User: The target is an LSM domain-containing protein from Planctomycetota: MGRSVEESLVEELAGLVGRPVVLDTAGSVVYLGTLLKISGAGFWLGDADLHDTSEGHATKEGYILEAKNVGIRVNRKHLFVLRSAVISLSALEDVSDS

The starting binder is a nanobody: QVQLQESGGGLVQPGGSLRLSCAASGLISKYARMSWYRQAPGKERELVATTVLNSDYIQYADSVKGRFTISRDNAKNTVSLQMNSLKPEDTAVYYCNLRQADGSRSADYWGQGTQVTVSS

Folding the sequences together gives this model.
Amino acid sequence: MGRSVEESLVEELAGLVGRPVVLDTAGSVVYLGTLLKISGAGFWLGDADLHDTSEGHATKEGYILEAKNVGIRVNRKHLFVLRSAVISLSALEDVSDS
Amino acid sequence: QVQLQESGGGLVQPGGSLRLSCAASGLISKYARMSWYRQAPGKERELVATTVLNSDYIQYADSVKGRFTISRDNAKNTVSLQMNSLKPEDTAVYYCNLRQADGSRSADYWGQGTQVTVSS
Repeated sequence: MGRSVEESLVEELAGLVGRPVVLDTAGSVVYLGTLLKISGAGFWLGDADLHDTSEGHATKEGYILEAKNVGIRVNRKHLFVLRSAVISLSALEDVSDS
Repeated sequence: QVQLQESGGGLVQPGGSLRLSCAASGLISKYARMSWYRQAPGKERELVATTVLNSDYIQYADSVKGRFTISRDNAKNTVSLQMNSLKPEDTAVYYCNLRQADGSRSADYWGQGTQVTVSS
């Protein structure tokens, strides 16, 4: 039963390494990018978008769908996201179109 | 399109070493995932080692930890697998795999494979 947090995260999420992902938060901020590395402290993203949807007219859902369809608007070449900030993680291609 | 070329396979005695190489050509993402898989006769293909270009992510199968080392040359989009302390159980066709972002999706590419045979 002594599996570390890091080992557990890798076990669950290894299939997403190298893929574009969405990291949701409880608020208006969303992180998009290529999942580069998983650690117990969080996630490294490459070619990432750190975006706060509270400053525009698009909903978080609408922003994410736009990124799926037209691409991630990179504003961070390399970004570490703290595990505590993330409530869910999914492949960008798995975002529903409706 | 991406093409992968493996090299470095061959016949070696138990305890020996081999170095495999895989060169990727075409439009290669800065953060492409490059992996080695192997398939022995009558067995399913299994992951051996994986890395992500321009990242420090590395993962090994338990059966090869401490004996195999994956390395990469990011400028040449090449990964290598240094295989030490080889055992008959390591006999397989070794395949290079590249996965990279393609819009919101990922694309997988496979090499043709290189034979590694470990026998006395």

Both chains are numbered sequentially, without an antibody numbering scheme. How does the nanobody sit?

Model: Every structure and outcome here is computed, not measured. In CDR1, K30 forms a salt bridge with target D47, and Y31 rests on target L36 and G46. In CDR2, D56 pairs with target K37, while Y57 lies against target V17 and K37. In CDR3, R99 hydrogen-bonds to the backbone of target G15, A101 meets target P20, and S104 and R105 reach the target's helical residues around K68, L92 and E93.

User: What do R99G, R105L and S106K in CDR3 do?

Model: The calculation disfavors this variant, and no reliable pose emerges. Glycine cannot make R99's side-chain hydrogen bond to target G15, and leucine removes a positive charge beside target E93, but the edits cannot be judged separately.

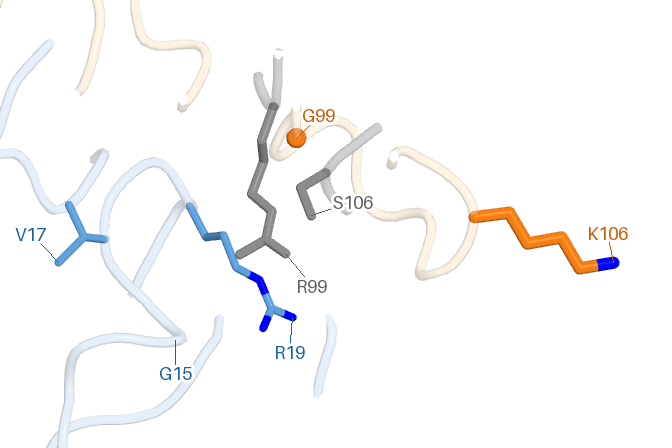
R99G and S106K near target G15, V17 and R19, with old side chains gray, new ones orange and target residues blue. The close-ups each come from a single predicted structure, whose polar contacts are dashed; the text goes by what most predictions agree on, which may be fewer bonds.

User: And V52I in CDR2?

Model: It is expected to be a weaker binder. V52 only grazes target V17 and L36, yet one added carbon leaves the pose uncertain, suggesting little spare room.

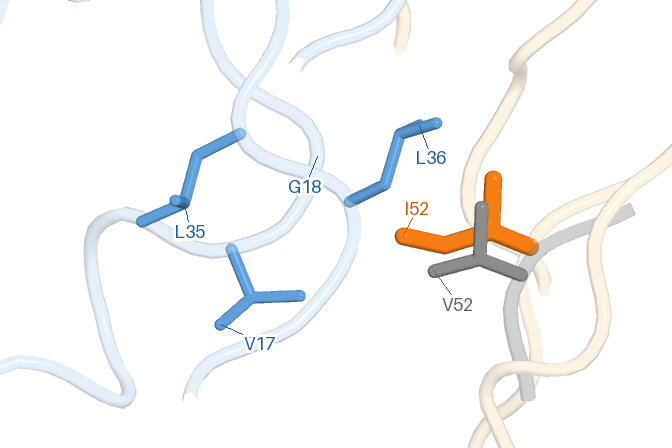
V52I beside target V17 and L36.

User: What about K30N and R33Q in CDR1, with S104T in CDR3?

Model: These are predicted to be deleterious, with no dependable pose. Asparagine cannot keep the salt bridge to target D47, and threonine adds a branch against target K68 and L92. Either could matter, as could the edit at 33, near target V17.

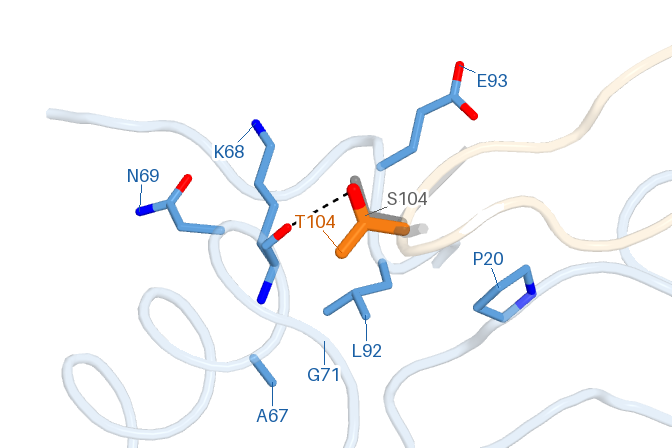
S104T among target K68, L92 and E93.

User: How do R99E and S106Q in CDR3 fare?

Model: Together they are predicted to be neutral, so the start remains the running best. E99 gives up the bond to target G15, while Q106, longer than serine, hydrogen-bonds to target R19 and, through its backbone, E93. Other gains and losses, including D56's lost salt bridge to target K37, may cancel.

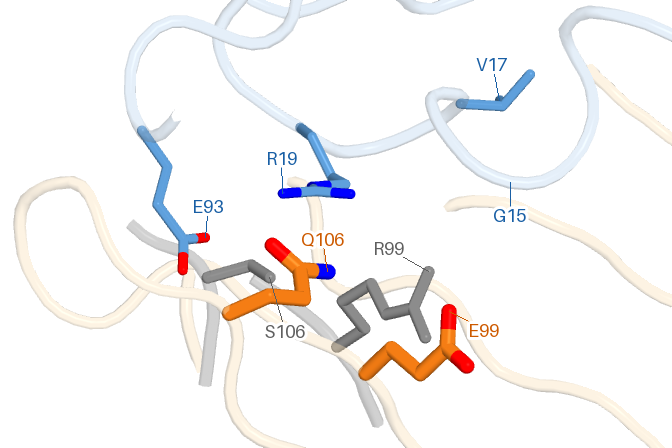
S106Q and R99E near target G15, R19 and E93.

User: What of S55F in CDR2 with S104A in CDR3?

Model: The calculation favors this pair, which becomes the running best. Serine 55 hardly reaches the target's strands, whereas phenylalanine settles against target L36, K37, W44 and H78, plausibly burying nonpolar surface. A104 keeps its packing but loses the hydrogen bond to target K68. R105 gains a salt bridge to target E93, and D56 loses its own to K37. Neither edit is tested alone.

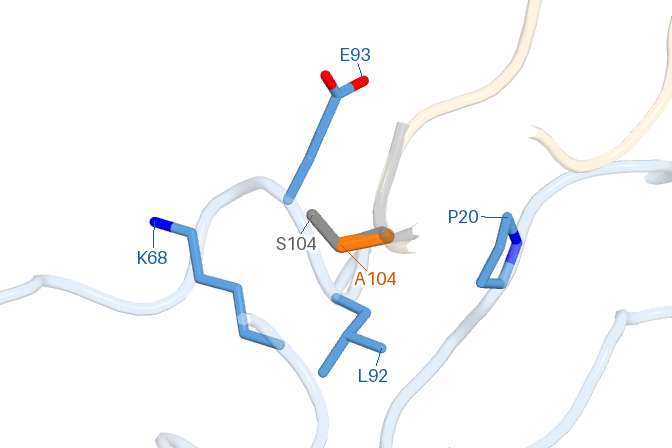
S104A beside target K68, L92 and E93.

User: And V52F in CDR2 with G103F in CDR3?

Model: A much weaker binder is expected, without a trustworthy pose. Both edits put rings where small residues skim the target, at V17 and L36 for 52 and at P20 for 103. Crowding would fit the V52I result.

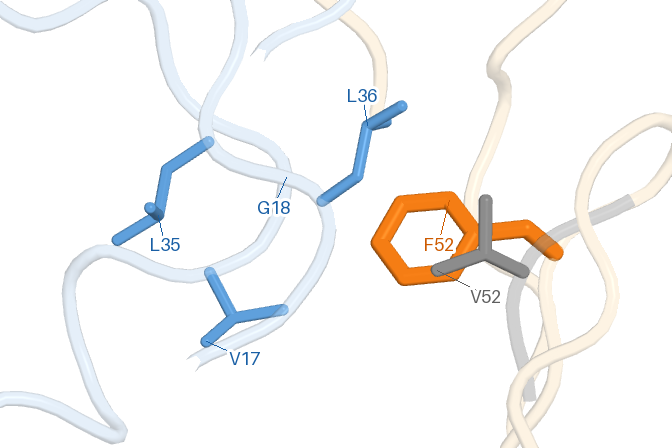
V52F near target V17 and L36.

User: What happens with R33A in CDR1, Y57D in CDR2 and Q100N in CDR3?

Model: This set is predicted to be strongly beneficial and becomes the running best. D57 trades tyrosine's contact with target V17 for a salt bridge to K37. A33 still touches target V17, without a long charged side chain beside that nonpolar residue. N100 makes no lasting contact. Elsewhere, K30 regains its pairing with target D47, and Q59 meets target V10. Better charge matching is a plausible cause, though credit stays shared.

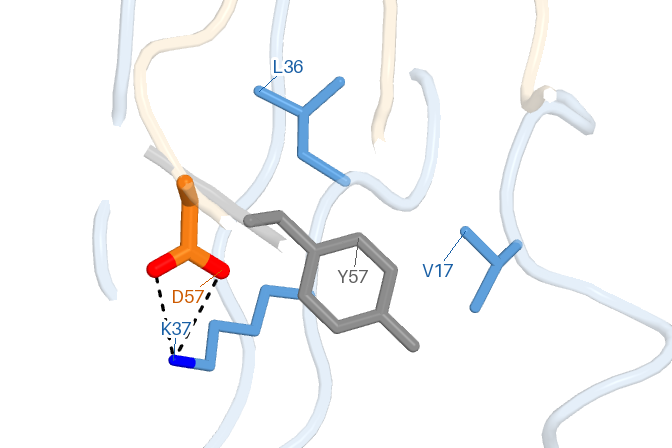
Y57D beside target V17, L36 and K37.

User: How about A33L in CDR1 with F55S in CDR2?

Model: The calculation strongly disfavors them and finds no convincing pose. Serine removes the ring from target L36, W44 and H78, and leucine may crowd target V17.

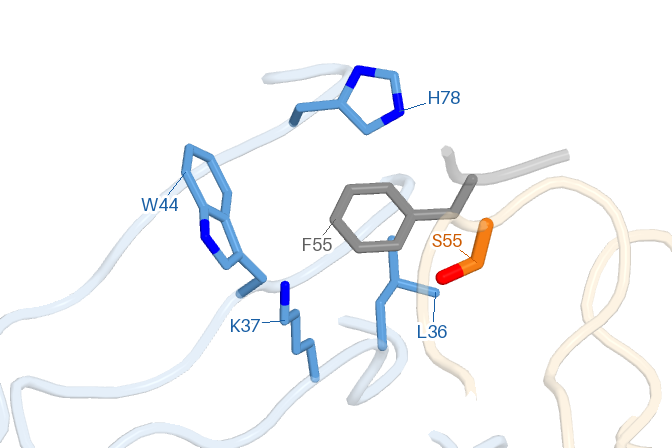
F55S near target L36, W44 and H78.

User: What does R99F in CDR3 do alone?

Model: It is predicted to be highly deleterious, leaving the pose unresolved. In the running best, R99 hydrogen-bonds to the backbone of target A14, G15 and V17, around a helix end. Phenylalanine cannot donate those bonds. Since the R99E variant is neutral in an earlier setting, the cost may depend on context or on the ring's bulk.

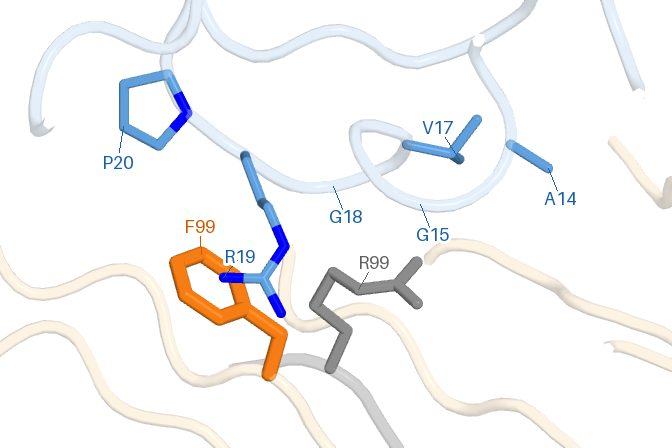
R99F near target A14, G15, V17 and R19.

User: And A33S in CDR1, F55Y in CDR2 and R105E in CDR3?

Model: This variant is expected to bind far more weakly, and its placement is uncertain. It adds hydroxyls beside target V17 and the L36 and W44 patch, and puts a negative charge next to target E93. Any of these could hurt.

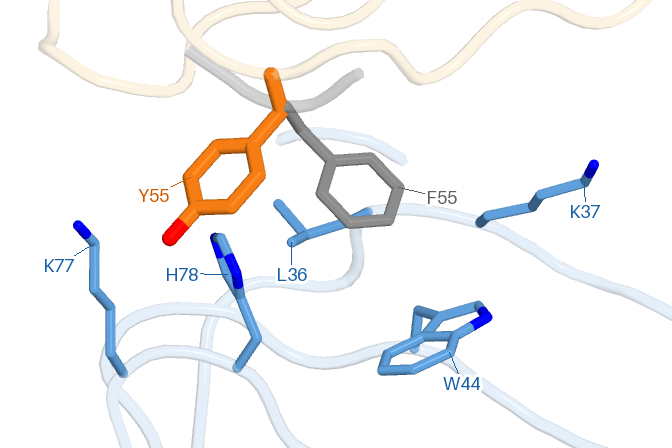
F55Y near target L36, W44 and H78, with the variant laid onto the earlier design's pose.

User: What about F55V in CDR2 with G103L in CDR3?

Model: They are heavily disfavored by the calculation, with no reliable pose. Valine is nonpolar but probably too short to span target L36, W44 and H78, while leucine adds bulk near target P20.

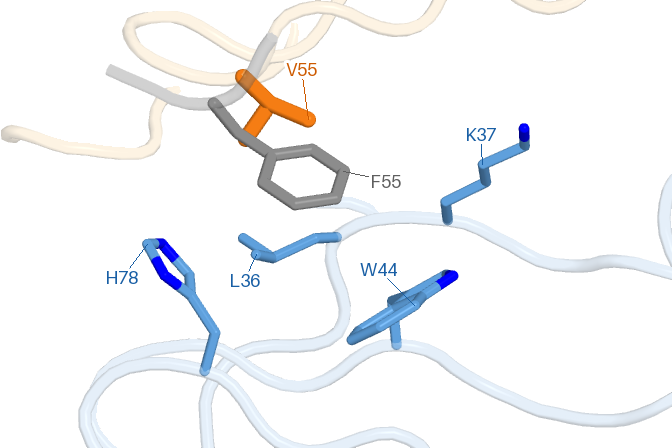
F55V near target L36, W44 and H78.

User: How do F55S and D57Y in CDR2 fare with A104S in CDR3?

Model: A much weaker binder is expected from these returns to the starting residues. The pose shifts, S55 has no lasting contact, and Y57 lies on target L36 and K37 without a salt bridge. S104 recovers its hydrogen bond to target K68, apparently too little to compensate.

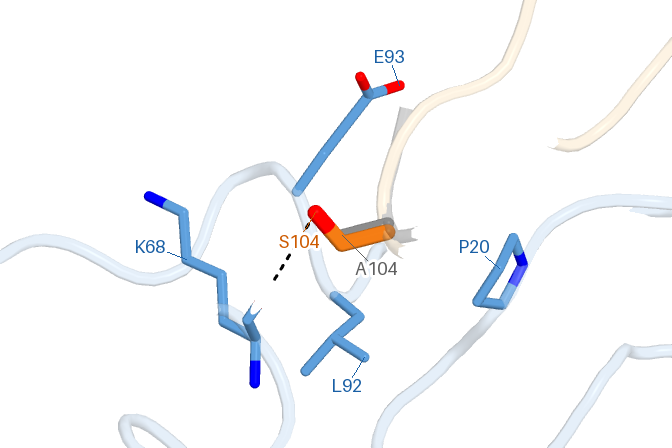
A104S beside target K68 and L92.

User: And F55Q and D57Y in CDR2, with R105K in CDR3?

Model: The combination is predicted to be very deleterious and has no settled pose. Lysine preserves the charge near target E93, so the likelier costs are the lost ring against target W44 and the lost salt bridge to K37.

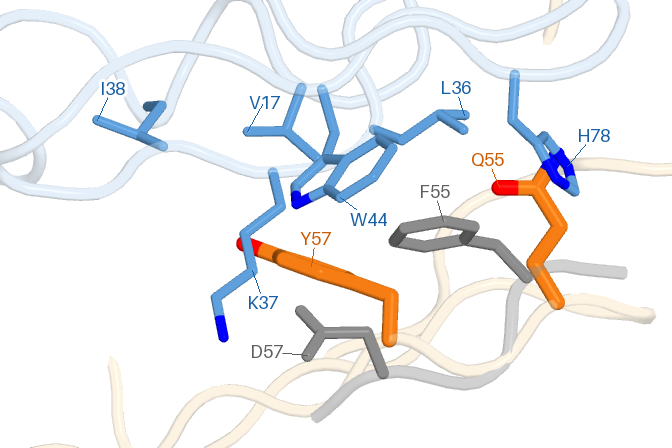
F55Q and D57Y near target L36, K37 and W44, with the variant laid onto the earlier design's pose.

User: What of K30G in CDR1, D57E in CDR2 and R99V in CDR3?

Model: The calculation disfavors them. E57 keeps the salt bridge to target K37, but G30 loses the one to D47. V99 rests on target G18 and R19 without arginine's hydrogen bonds. A new pairing of binder D108 with target R19 seems not to offset these losses.

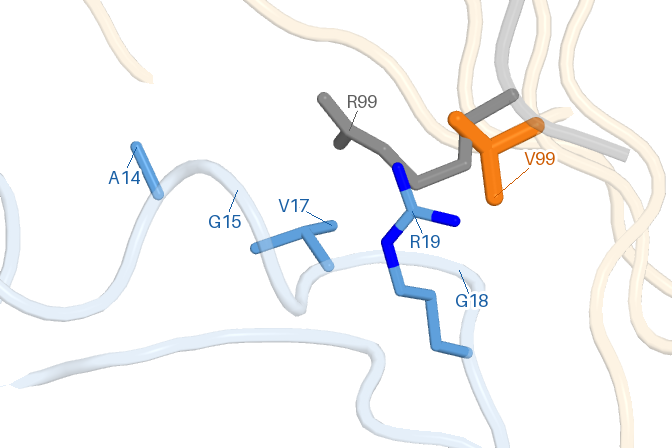
R99V near target G15, G18 and R19.

User: What do G103Y, R105Y and S106T in CDR3 do?

Model: They are expected to make a far weaker binder. Y103 reaches target V70 and G71, Y105 lies on target K68 and E93, and T106 swaps a hydrogen bond to target R19 for one to E93. Binder Q59 leaves target V10, but the contacts do not explain so large a drop. Replacing glycine might strain the loop.

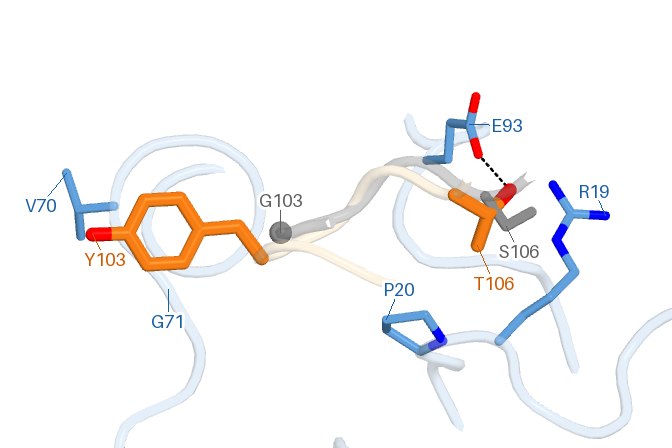
S106T and G103Y near target R19, V70, G71 and E93.

User: And R105H alone in CDR3?

Model: It is predicted to be neutral, and R105 stays. Histidine leans on target E93 as arginine does, suggesting that a full positive charge is optional here.

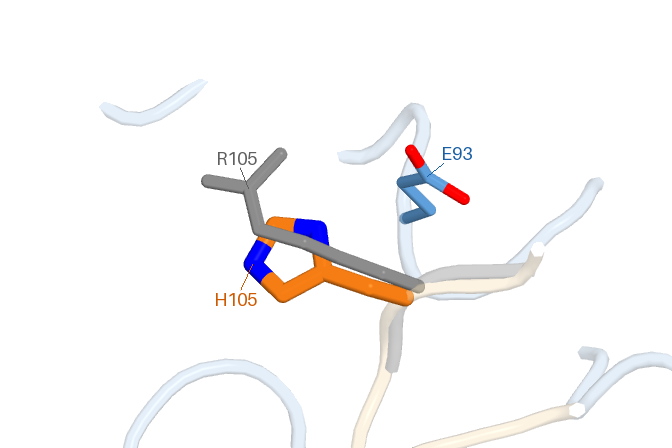
R105H beside target E93.

User: How about Y31H in CDR1, with T50R and Q59A in CDR2?

Model: These are strongly disfavored by the calculation. The smaller H31 keeps target L36 and G46 but loses T34, D47 and the hydrogen bond to H78. A59 gives up target V10 and the bond to I38's backbone. R50 presses on target V17, while binder A33 loses that contact. The damage may be cumulative.

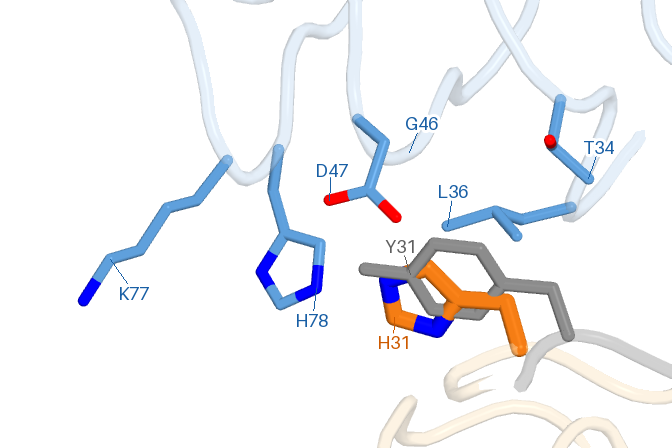
Y31H among target T34, L36, D47 and H78.

User: What does I58H in CDR2 do?

Model: It is predicted to be beneficial and joins the running best. I58 only brushes target K37, whereas H58 hydrogen-bonds to it through the binder's backbone. Q59 adds packing on target I38, and framework K65 pairs with target E6. The benefit seems indirect, perhaps from better seating of this stretch.

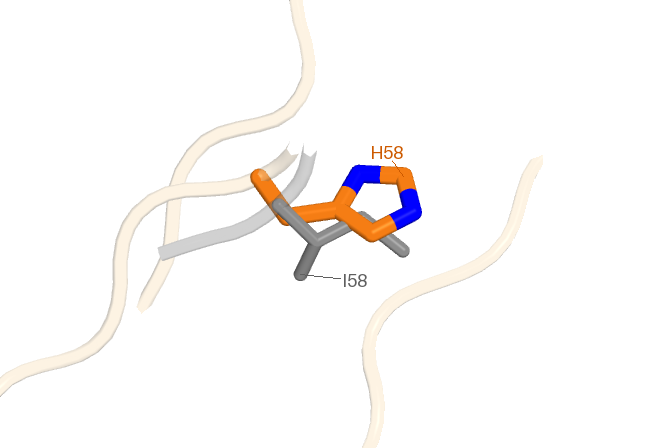
I58H, with no target residue close enough to be drawn.

User: And F55P with Q59F in CDR2?

Model: A much weaker binder is expected, with no credible pose. Proline removes the aromatic contact with target L36, W44 and H78 and constrains the loop. F59 cannot make glutamine's hydrogen bond to target I38.

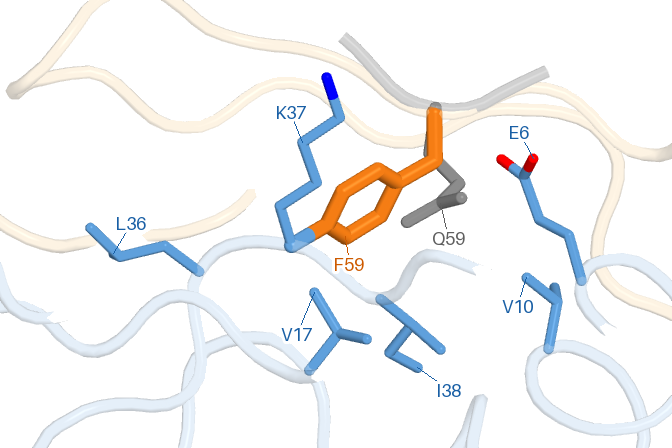
Q59F near target V10, K37 and I38.

User: Which design is best overall?

Model: The one carrying R33A, S55F, Y57D, I58H, Q100N and S104A. It is expected to be a far stronger binder than the start, and its interface is predicted with confidence.

Its sequence is: QVQLQESGGGLVQPGGSLRLSCAASGLISKYAAMSWYRQAPGKERELVATTVLNFDDHQYADSVKGRFTISRDNAKNTVSLQMNSLKPEDTAVYYCNLRNADGARSADYWGQGTQVTVSS

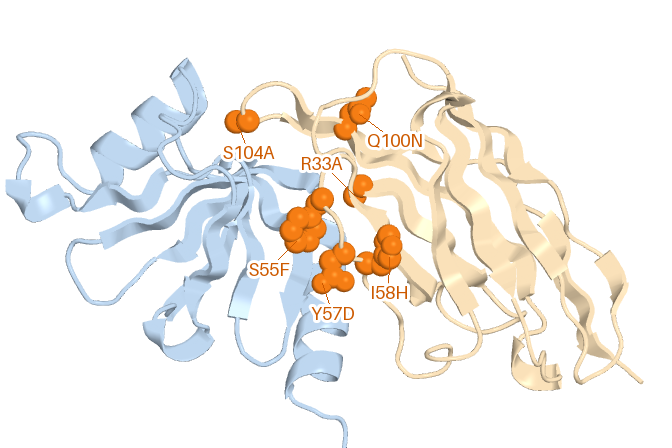
The whole final complex, with the target pale blue, the binder pale orange and side chains that differ from the start as orange spheres.

User: What does this target want from a binder?

Model: The predictions favor aromatic side chains on the target's strands: binder F55 against L36, W44 and H78, and binder Y31 across T34, L36 and G46. Around them, they favor complementary charges, with binder D57 facing target K37, K30 facing target D47 and K65 facing target E6. Binder R99 and Q59 supply hydrogen bonds to the target's backbone, S106 bonds to target R19 and E93, and histidine is favored over isoleucine at 58.

They also favor small residues at binder positions 33, 103 and 104, and valine at 52, while 105 tolerates histidine. What they suggest avoiding is extra bulk at 52 or 103, a ring at 99, and loss of phenylalanine 55 or the salt bridges. Most of these preferences come from combined edits, so the single-edit results at 52, 58, 99 and 105 are the clearest evidence.